# Designing a minibinder against a DUF3293 domain-containing protein

The target is a DUF3293 domain-containing protein from Burkholderiaceae.

Target sequence: MDIRTKYEKLYKAATYKIHSVPPIPLKIDERNPELVKLMKKHQLKNAAIITPCNPGSCKMPMDYNERRIEFFKEILEQRKYFYLPADNCDKETGHWHEPSFWITDIRLPEAKQLAIDFGQNAFVYTTSYAAPRLIWLIKEKR

Starting binder sequence: SDEEKRLDLRRLLHRRLKAIDYKFSEAFAANFNKYLELAAEFAMARGITVEDLDNMSDEEVKALLDAFEASQQ

The two are predicted to dock like this:
């Protein structure tokens, strides 16, 4: 069973929250007027929600994830991205809550590479003209 | 709200900083987003609105950032 088939329902069921003012909750494949308004106000074309946590969708200890978050932030800072905190959670069960980052002015190839570098199975691409969508990465060998 | 105005100023400063390739002090090299936060607060304290900043020339933005950095010494 490929990774995409195994996790697609979980990833699409999650709520992805951008901690703007006010916070904006997103759902995959659902157009979000508040996100469109925020992005147009700031002349943003492209952005991505990427987590450095839990590579391969394997839940990791908090201290492991905190170190990955720190390293990820250093990369974002070095590359001078504007970003806001974000997170995702399984609203219905509360079993999954994961810190992430909404990174602005990031083109799709760069977002893909960053997510690959942190071992992610997918990330959310957010544009001012379409619904948020999952971007699936190259399947890893087991 | 002031929180929303600060966020708007942070984002606009980000755009202006990158457009003019501003060389900010090494003390902030590892914390660029903190720099934006403090610079936005500095601007707000001086009554600079999002509209004011949007209308400033690149030279005026540079002068603002130079003043901000001087205030952080």
């Amino acid at each position: 069973m490929d990774i995409r088939t195994k996790y697609e329902k979980l990833y699409k069921a999650a709520t992805y929250k951008i901690h703007s003012v006010p916070p904006i909750p997103l759902k995959i494949d659902e157009r979000n007027p508040e996100l469109v308004k925020l992005m147009k106000k700031h002349q943003l074309k492209n952005a991505a929600i990427i987590t450095p946590c839990n590579p391969g969708s394997c839940k990791m200890p908090m201290d492991y994830n905190e170190r990955r978050i720190e390293f990820f932030k250093e990369i974002l800072e070095q590359r001078k991205y504007f970003y806001l905190p974000a997170d995702n959670c399984d609203k219905e069960t509360g079993h999954w809550h994961e810190p992430s980052f909404w990174i602005t002015d990031i083109r799709l190839p760069e977002a893909k590479q960053l997510a690959i570098d942190f071992g992610q199975n997918a990330f959310v691409y957010t544009t001012s003209y379409a619904a948020p969508r999952l971007i699936w990465l190259i399947k890893e060998k087991r | 709200s002031d929180e929303e105005k600060r966020l708007d100023l942070r984002r606009l400063l980000h755009r202006r900083l990158k457009a003019i390739d501003y060389k900010f002090s090494e003390a902030f090299a590892a914390n660029f987003n903190k720099y934006l936060e403090l610079a936005a607060e500095f601007a707000m304290a001086r009554g600079i609105t999002v509209e004011d900043l949007d209308n400033m020339s690149d030279e005026e933005v540079k002068a603002l950032l130079d003043a901000f950095e001087a205030s952080q010494q």

Every structure and change in binding described here is computed rather than measured.

## Phe32Leu

Is the Phe32Leu variant predicted to bind better than the starting design, worse, or the same?

Worse. At the start of the binder's second helix, leucine keeps phenylalanine's backbone hydrogen bond to target Glu77 and its contact with target Lys80. Binder Ala29 gains a backbone hydrogen bond to Lys80, while binder Phe24 loses touch with it. These small shifts do not clearly explain the drop, and the starting design remains the running best.

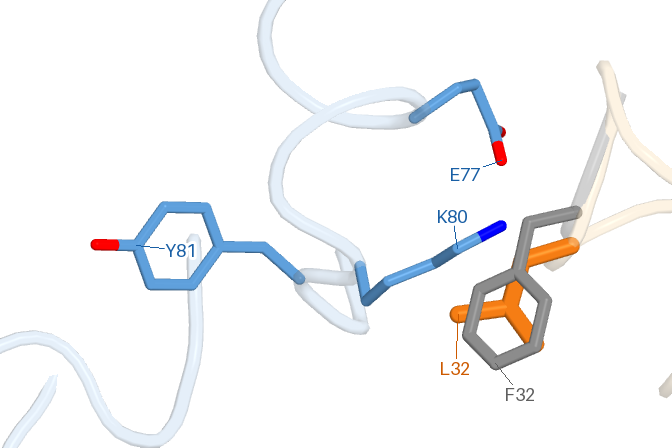
Phe32Leu beside target Glu77, Lys80 and Tyr81, with the old side chain gray, the new one orange and target residues blue. The close-ups each come from a single predicted structure, whose polar contacts are dashed; only those that persist from model to model count as bonds in the text.

## His14Tyr

Should His14Tyr bind the target worse than the running best?

No, it should bind better. In the binder's first helix, histidine lies against target Phe82 and hydrogen-bonds to the backbones of target Lys80 and Phe82. Tyrosine gives up the bond to Phe82 but keeps the rest and also reaches target Tyr81, while binder Arg11 gains a hydrogen bond to target Thr104. The larger ring probably covers this aromatic loop more fully. The swap is carried forward.

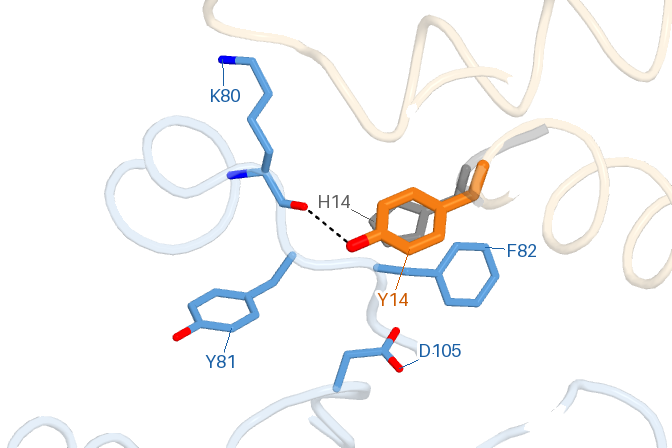
His14Tyr with target Lys80, Tyr81, Phe82 and Asp105.

## Glu4Asp/Arg10Gln/Ala30Leu

Is predicted binding better after Glu4Asp/Arg10Gln/Ala30Leu, or not?

It is far worse, and the binder cannot be placed reliably. Glu4, early in the first helix, normally touches target Val21 and forms a salt bridge with target Lys41, which the shorter aspartate might struggle to reach. Binder Arg10 and Ala30 only graze the target. The blame cannot be divided, and none of the swaps is kept.

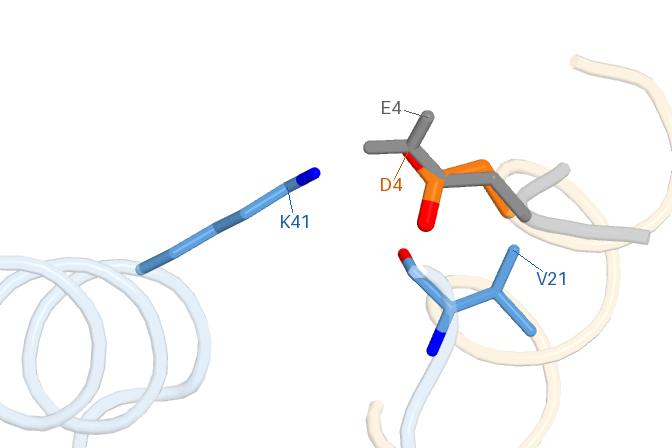
Glu4Asp with target Val21 and Lys41.

## Leu7Phe/Lys18Phe/Asn33Asp

How does Leu7Phe/Lys18Phe/Asn33Asp compare with the running best?

It is predicted to be far worse, with no dependable bound structure, and is dropped. In the first helix, Leu7 sits against target Ser20 and Leu84, and Lys18 just brushes target Lys80. Asn33, in the second helix, hydrogen-bonds to target Glu77 and the backbone of target Tyr81. Aspartate lacks that side-chain donor and would bring negative charge beside Glu77, though either phenylalanine could also contribute.

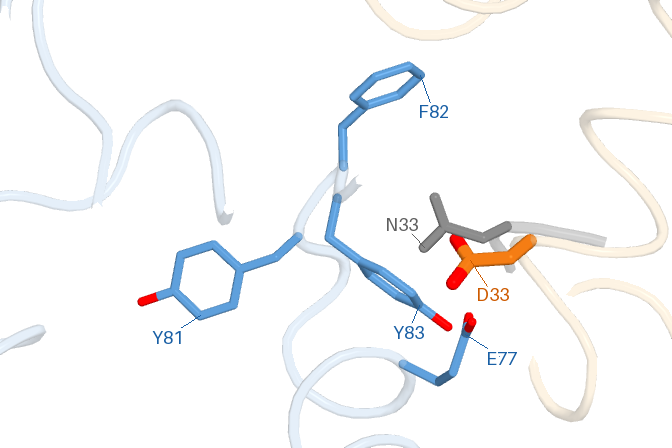
Asn33Asp laid onto the earlier design's pose, with target Glu77, Tyr81, Phe82 and Tyr83.

## Asn33Trp

Would Asn33Trp be expected to bind worse than the running best?

Yes, far worse, and the model settles on no convincing complex. Asparagine nestles against target Glu77 and Tyr83 while making its hydrogen bonds. Tryptophan is probably too bulky for that space and unable to reproduce those bonds. Asn33 stays.

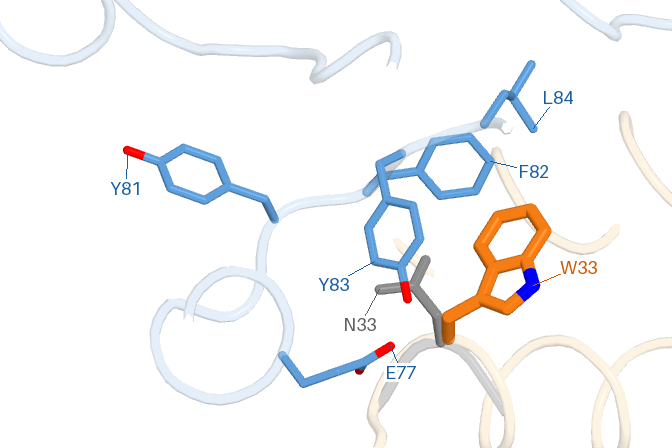
Asn33Trp laid onto the earlier design's pose, with target Glu77, Tyr81, Phe82, Tyr83 and Leu84.

## Tyr14Glu

Does Tyr14Glu improve predicted binding?

No, it makes it far worse, leaving the binder's placement uncertain. Glutamate removes the ring that rests on target Tyr81 and Phe82. It also puts negative charge near backbone carbonyls and target Asp105, which is likely unfavorable. Tyr14 stays.

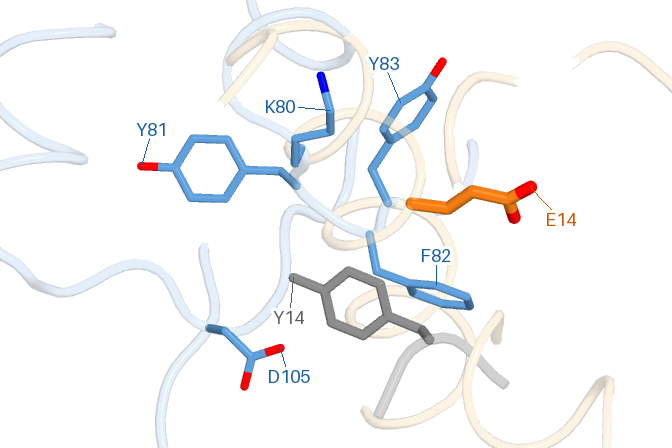
Tyr14Glu laid onto the earlier design's pose, with target Lys80, Tyr81, Phe82 and Asp105.

## Phe32Met

Does Phe32Met come out better, worse or the same in predicted binding?

Better. Methionine keeps the backbone bond to target Glu77 and the contact with target Lys80. As with leucine, binder Ala29 gains a bond to Lys80 and binder Phe24 loses contact, but this time binder Asn33 also gains a hydrogen bond to the backbone of target Tyr83. A flexible, unbranched chain may let its neighbor settle more favorably. This variant becomes the running best.

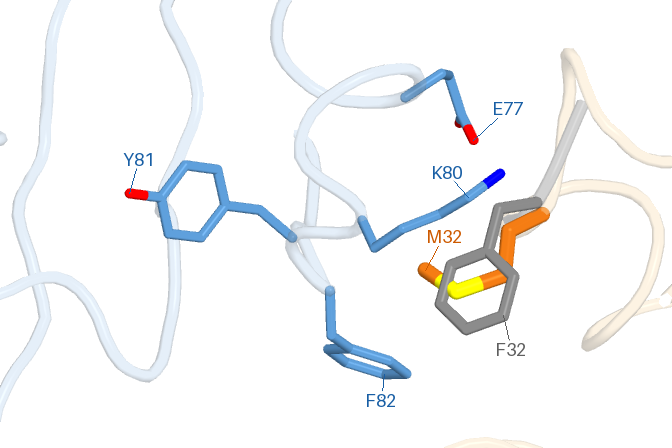
Phe32Met with target Glu77, Lys80, Tyr81 and Phe82.

## Arg11Met/Tyr35Gly/Lys62Gln

Should we expect weaker binding from Arg11Met/Tyr35Gly/Lys62Gln?

No, predicted binding improves. In the first helix, Arg11 touches target His42, Leu44 and Phe82, hydrogen-bonds to Thr104 and the His42 backbone, and forms a salt bridge with Asp105. Methionine keeps only the contacts with His42 and Phe82. Binder Leu7 gains contact with target Val21, and binder Glu4 loses its salt bridge to target Lys41.

Burying methionine may cost less than stripping water from arginine. Binder positions 35 and 62 make no lasting target contact before or after, but could affect the fold, so no single swap gets the credit. All three are carried forward.

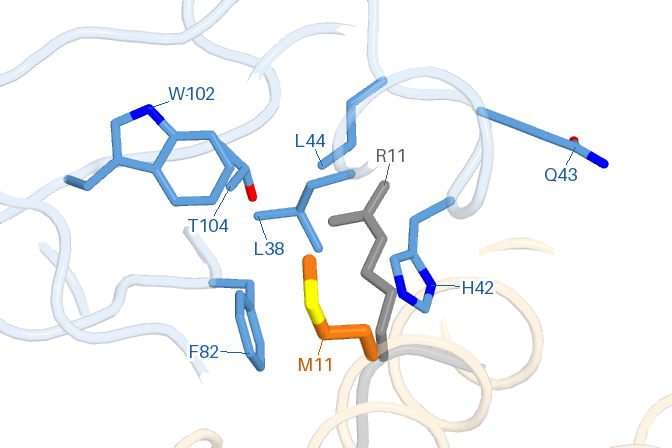
Arg11Met with target His42, Leu44, Phe82 and Thr104.

## Leu36Val

Is modelled binding better after Leu36Val?

It is about unchanged. Leucine reaches from the second helix to target Phe82, whereas the shorter valine makes no persistent contact. That interaction seems to matter little, perhaps because other binder residues already cover Phe82. The running best keeps Leu36.

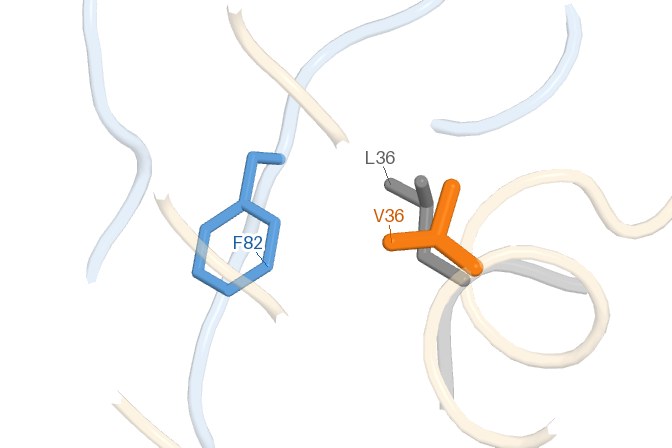
Leu36Val with target Phe82.

## Met11His/Met32Lys/Asn33Ile

Where does Met11His/Met32Lys/Asn33Ile stand against the running best?

Far below it in predicted binding, with no trustworthy arrangement on the target. Histidine makes position 11 more polar beside target Phe82, lysine brings like charge toward target Lys80, and isoleucine cannot form Asn33's side-chain hydrogen bonds. Any of these could hurt, and all are discarded.

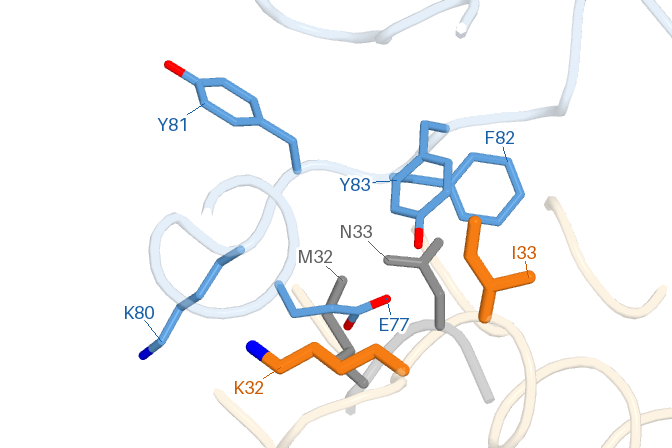
Asn33Ile and Met32Lys with target Glu77, Lys80, Tyr81 and Tyr83.

## Arg10Trp/Arg15Gln/Asn31Tyr

Is Arg10Trp/Arg15Gln/Asn31Tyr predicted to bind worse?

Yes, far worse. In the first helix, Trp10 keeps arginine's contact with target Phe82 and adds Leu84, while Gln15 trades contact with target Gln43 for a hydrogen bond to the His42 backbone. Binder loop position 31 only skims target Glu77 either way.

Meanwhile, binder Tyr14 loses target Tyr81, and binder Asn33 gains contact with Phe82 but loses its packing and side-chain bond with Glu77. The new contacts may come at the expense of more valuable ones, though the responsible swap is unknown. None is kept.

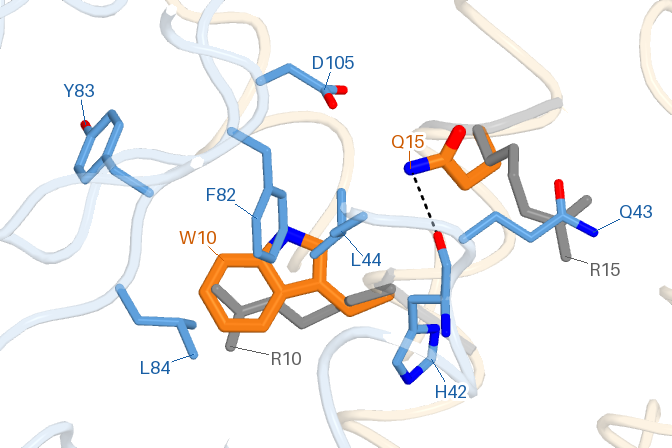
Arg10Trp and Arg15Gln with target His42, Gln43, Phe82 and Leu84.

## Asn33Val

Is predicted binding any stronger with Asn33Val?

No, it is worse. Valine still fits against target Glu77 and Tyr83 and keeps the backbone bond to Glu77. It loses the side-chain hydrogen bonds to Glu77 and to the backbones of Tyr81 and Tyr83, suggesting that filling the space is not enough. Asparagine is retained.

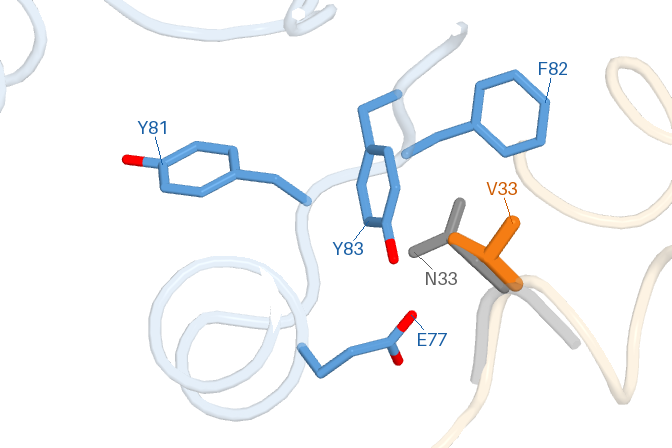
Asn33Val with target Glu77, Tyr81, Phe82 and Tyr83.

## Tyr14Phe

Is Tyr14Phe better, worse or the same as the running best?

About the same, by prediction. Without the hydroxyl, the ring stays on target Phe82 but loses the hydrogen bond to the Lys80 backbone and the contact with Tyr81. Together with the histidine and glutamate results, this suggests that the six-membered ring matters more than either lost interaction. The running best keeps tyrosine.

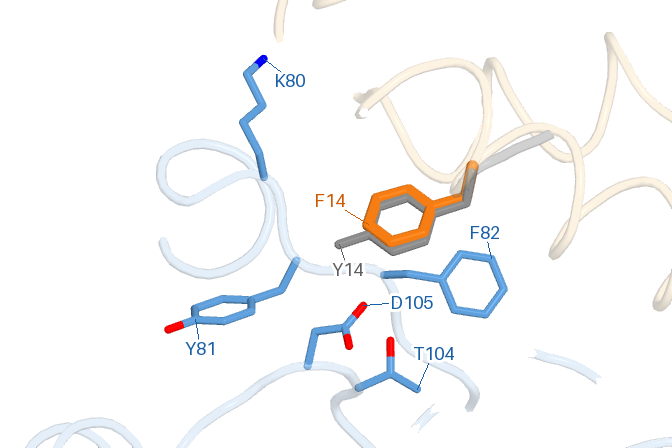
Tyr14Phe with target Lys80, Tyr81, Phe82 and Asp105.

## Asn33Glu

Should Asn33Glu bind less well than the running best?

Yes, it is expected to bind worse. Glutamate touches and hydrogen-bonds to target Tyr83 and keeps the backbone bond to target Glu77, but it loses asparagine's side-chain bonds to Glu77 and the target backbone. Its charge also sits close to Glu77, probably adding repulsion. The swap is dropped.

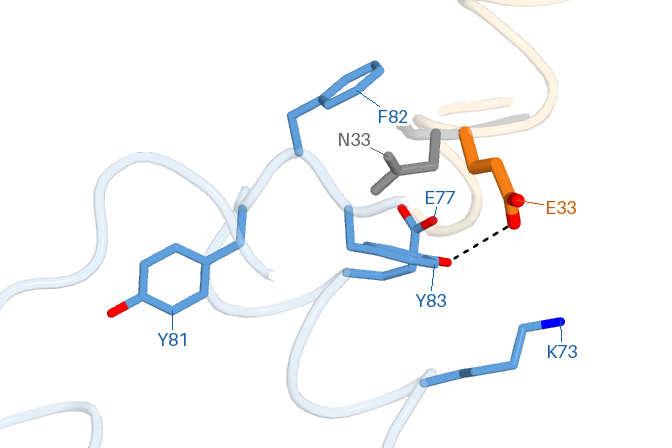
Asn33Glu with target Lys73, Glu77, Tyr81 and Tyr83.

## Arg15Gly

Does predicted binding improve after Arg15Gly?

No, it gets worse. Arginine lies along target Gln43, a contact glycine cannot keep. Binder Tyr14 also exchanges its interactions with target Lys80 and Tyr81 for contact and a hydrogen bond with Asp105, and binder Asn31 gains contact with target Glu77. Losing Gln43, or loosening the first helix with glycine, could account for the decline. Arg15 stays.

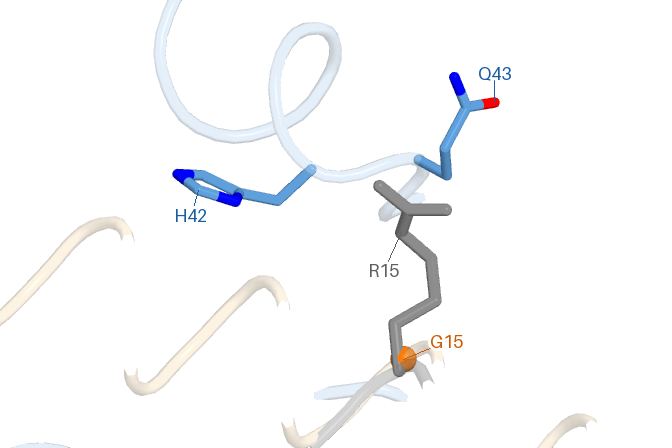
Arg15Gly with target His42 and Gln43.

## Asn33Arg

How does Asn33Arg fare against the running best?

It is predicted to bind worse and is not kept. Although opposite in charge to target Glu77, arginine forms no salt bridge with it, retaining only the backbone bond to Glu77 and contact with target Tyr83. The site appears to need asparagine's short reach and amide geometry more than a complementary charge.

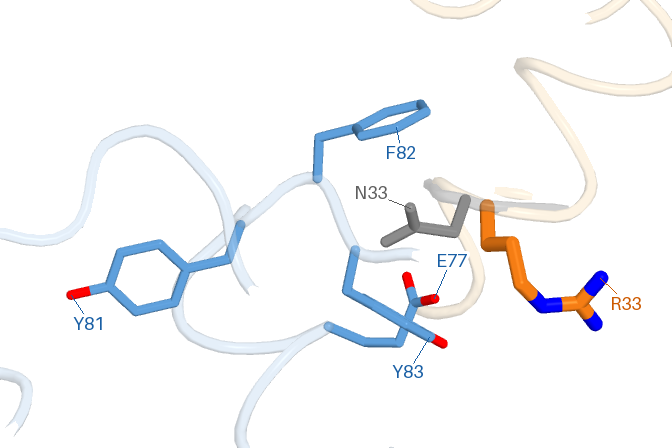
Asn33Arg with target Glu77, Tyr81, Phe82 and Tyr83.

## Asp8Pro/Met11Lys/Tyr14Trp

Would Asp8Pro/Met11Lys/Tyr14Trp be expected to weaken binding?

Yes, greatly, and no reliable complex emerges. Proline removes Asp8's salt bridge to target Lys41 and hydrogen bond to target His42, and may distort the first helix. Lysine returns charge to position 11, though arginine was tolerated there, and tryptophan may crowd target Phe82. Their effects cannot be separated, and the running best stands.

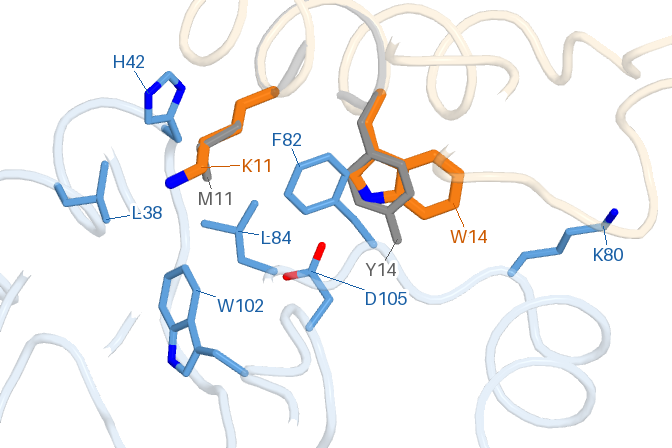
Tyr14Trp and Met11Lys laid onto the earlier design's pose, with target His42, Lys80, Phe82 and Asp105.

## What the target wants from a binder

The best design overall carries Arg11Met/His14Tyr/Phe32Met/Tyr35Gly/Lys62Gln. It is predicted to bind far better than the starting design, with a confidently modelled interface.

Final binder sequence: SDEEKRLDLRMLLYRRLKAIDYKFSEAFAANMNKGLELAAEFAMARGITVEDLDNMSDEEVQALLDAFEASQQ

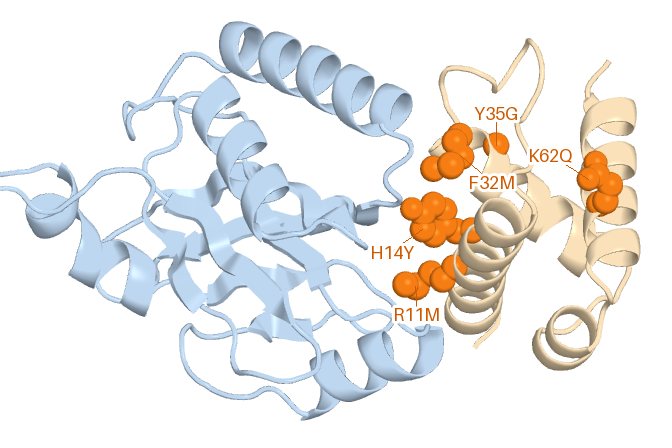
The whole final complex, with the target pale blue, the binder pale orange and side chains that differ from the start as orange spheres.

The predictions favor a binder that grips the target's Glu77 to Tyr83 stretch with two helices. Binder position 33 wants asparagine, whose small amide bonds to target Glu77 and the nearby backbone. Position 14 wants tyrosine or phenylalanine against target Phe82. Position 32 does best with methionine beside target Lys80, and position 15 prefers arginine to glycine beside target Gln43.

Methionine at binder position 11 suits target His42 and Phe82, although its benefit is seen only alongside other swaps. Binder Asp8 pairs with target Lys41 and His42, and binder Glu3, Glu4 and Leu7 cover target Val21, but none is tested alone. Binder position 36 accepts leucine or valine.

The predictions argue against bulky, charged or purely hydrophobic replacements at binder position 33, glutamate at 14, leucine at 32 and glycine at 15. They also caution against adding contacts elsewhere if doing so disturbs Asn33's hydrogen bonds.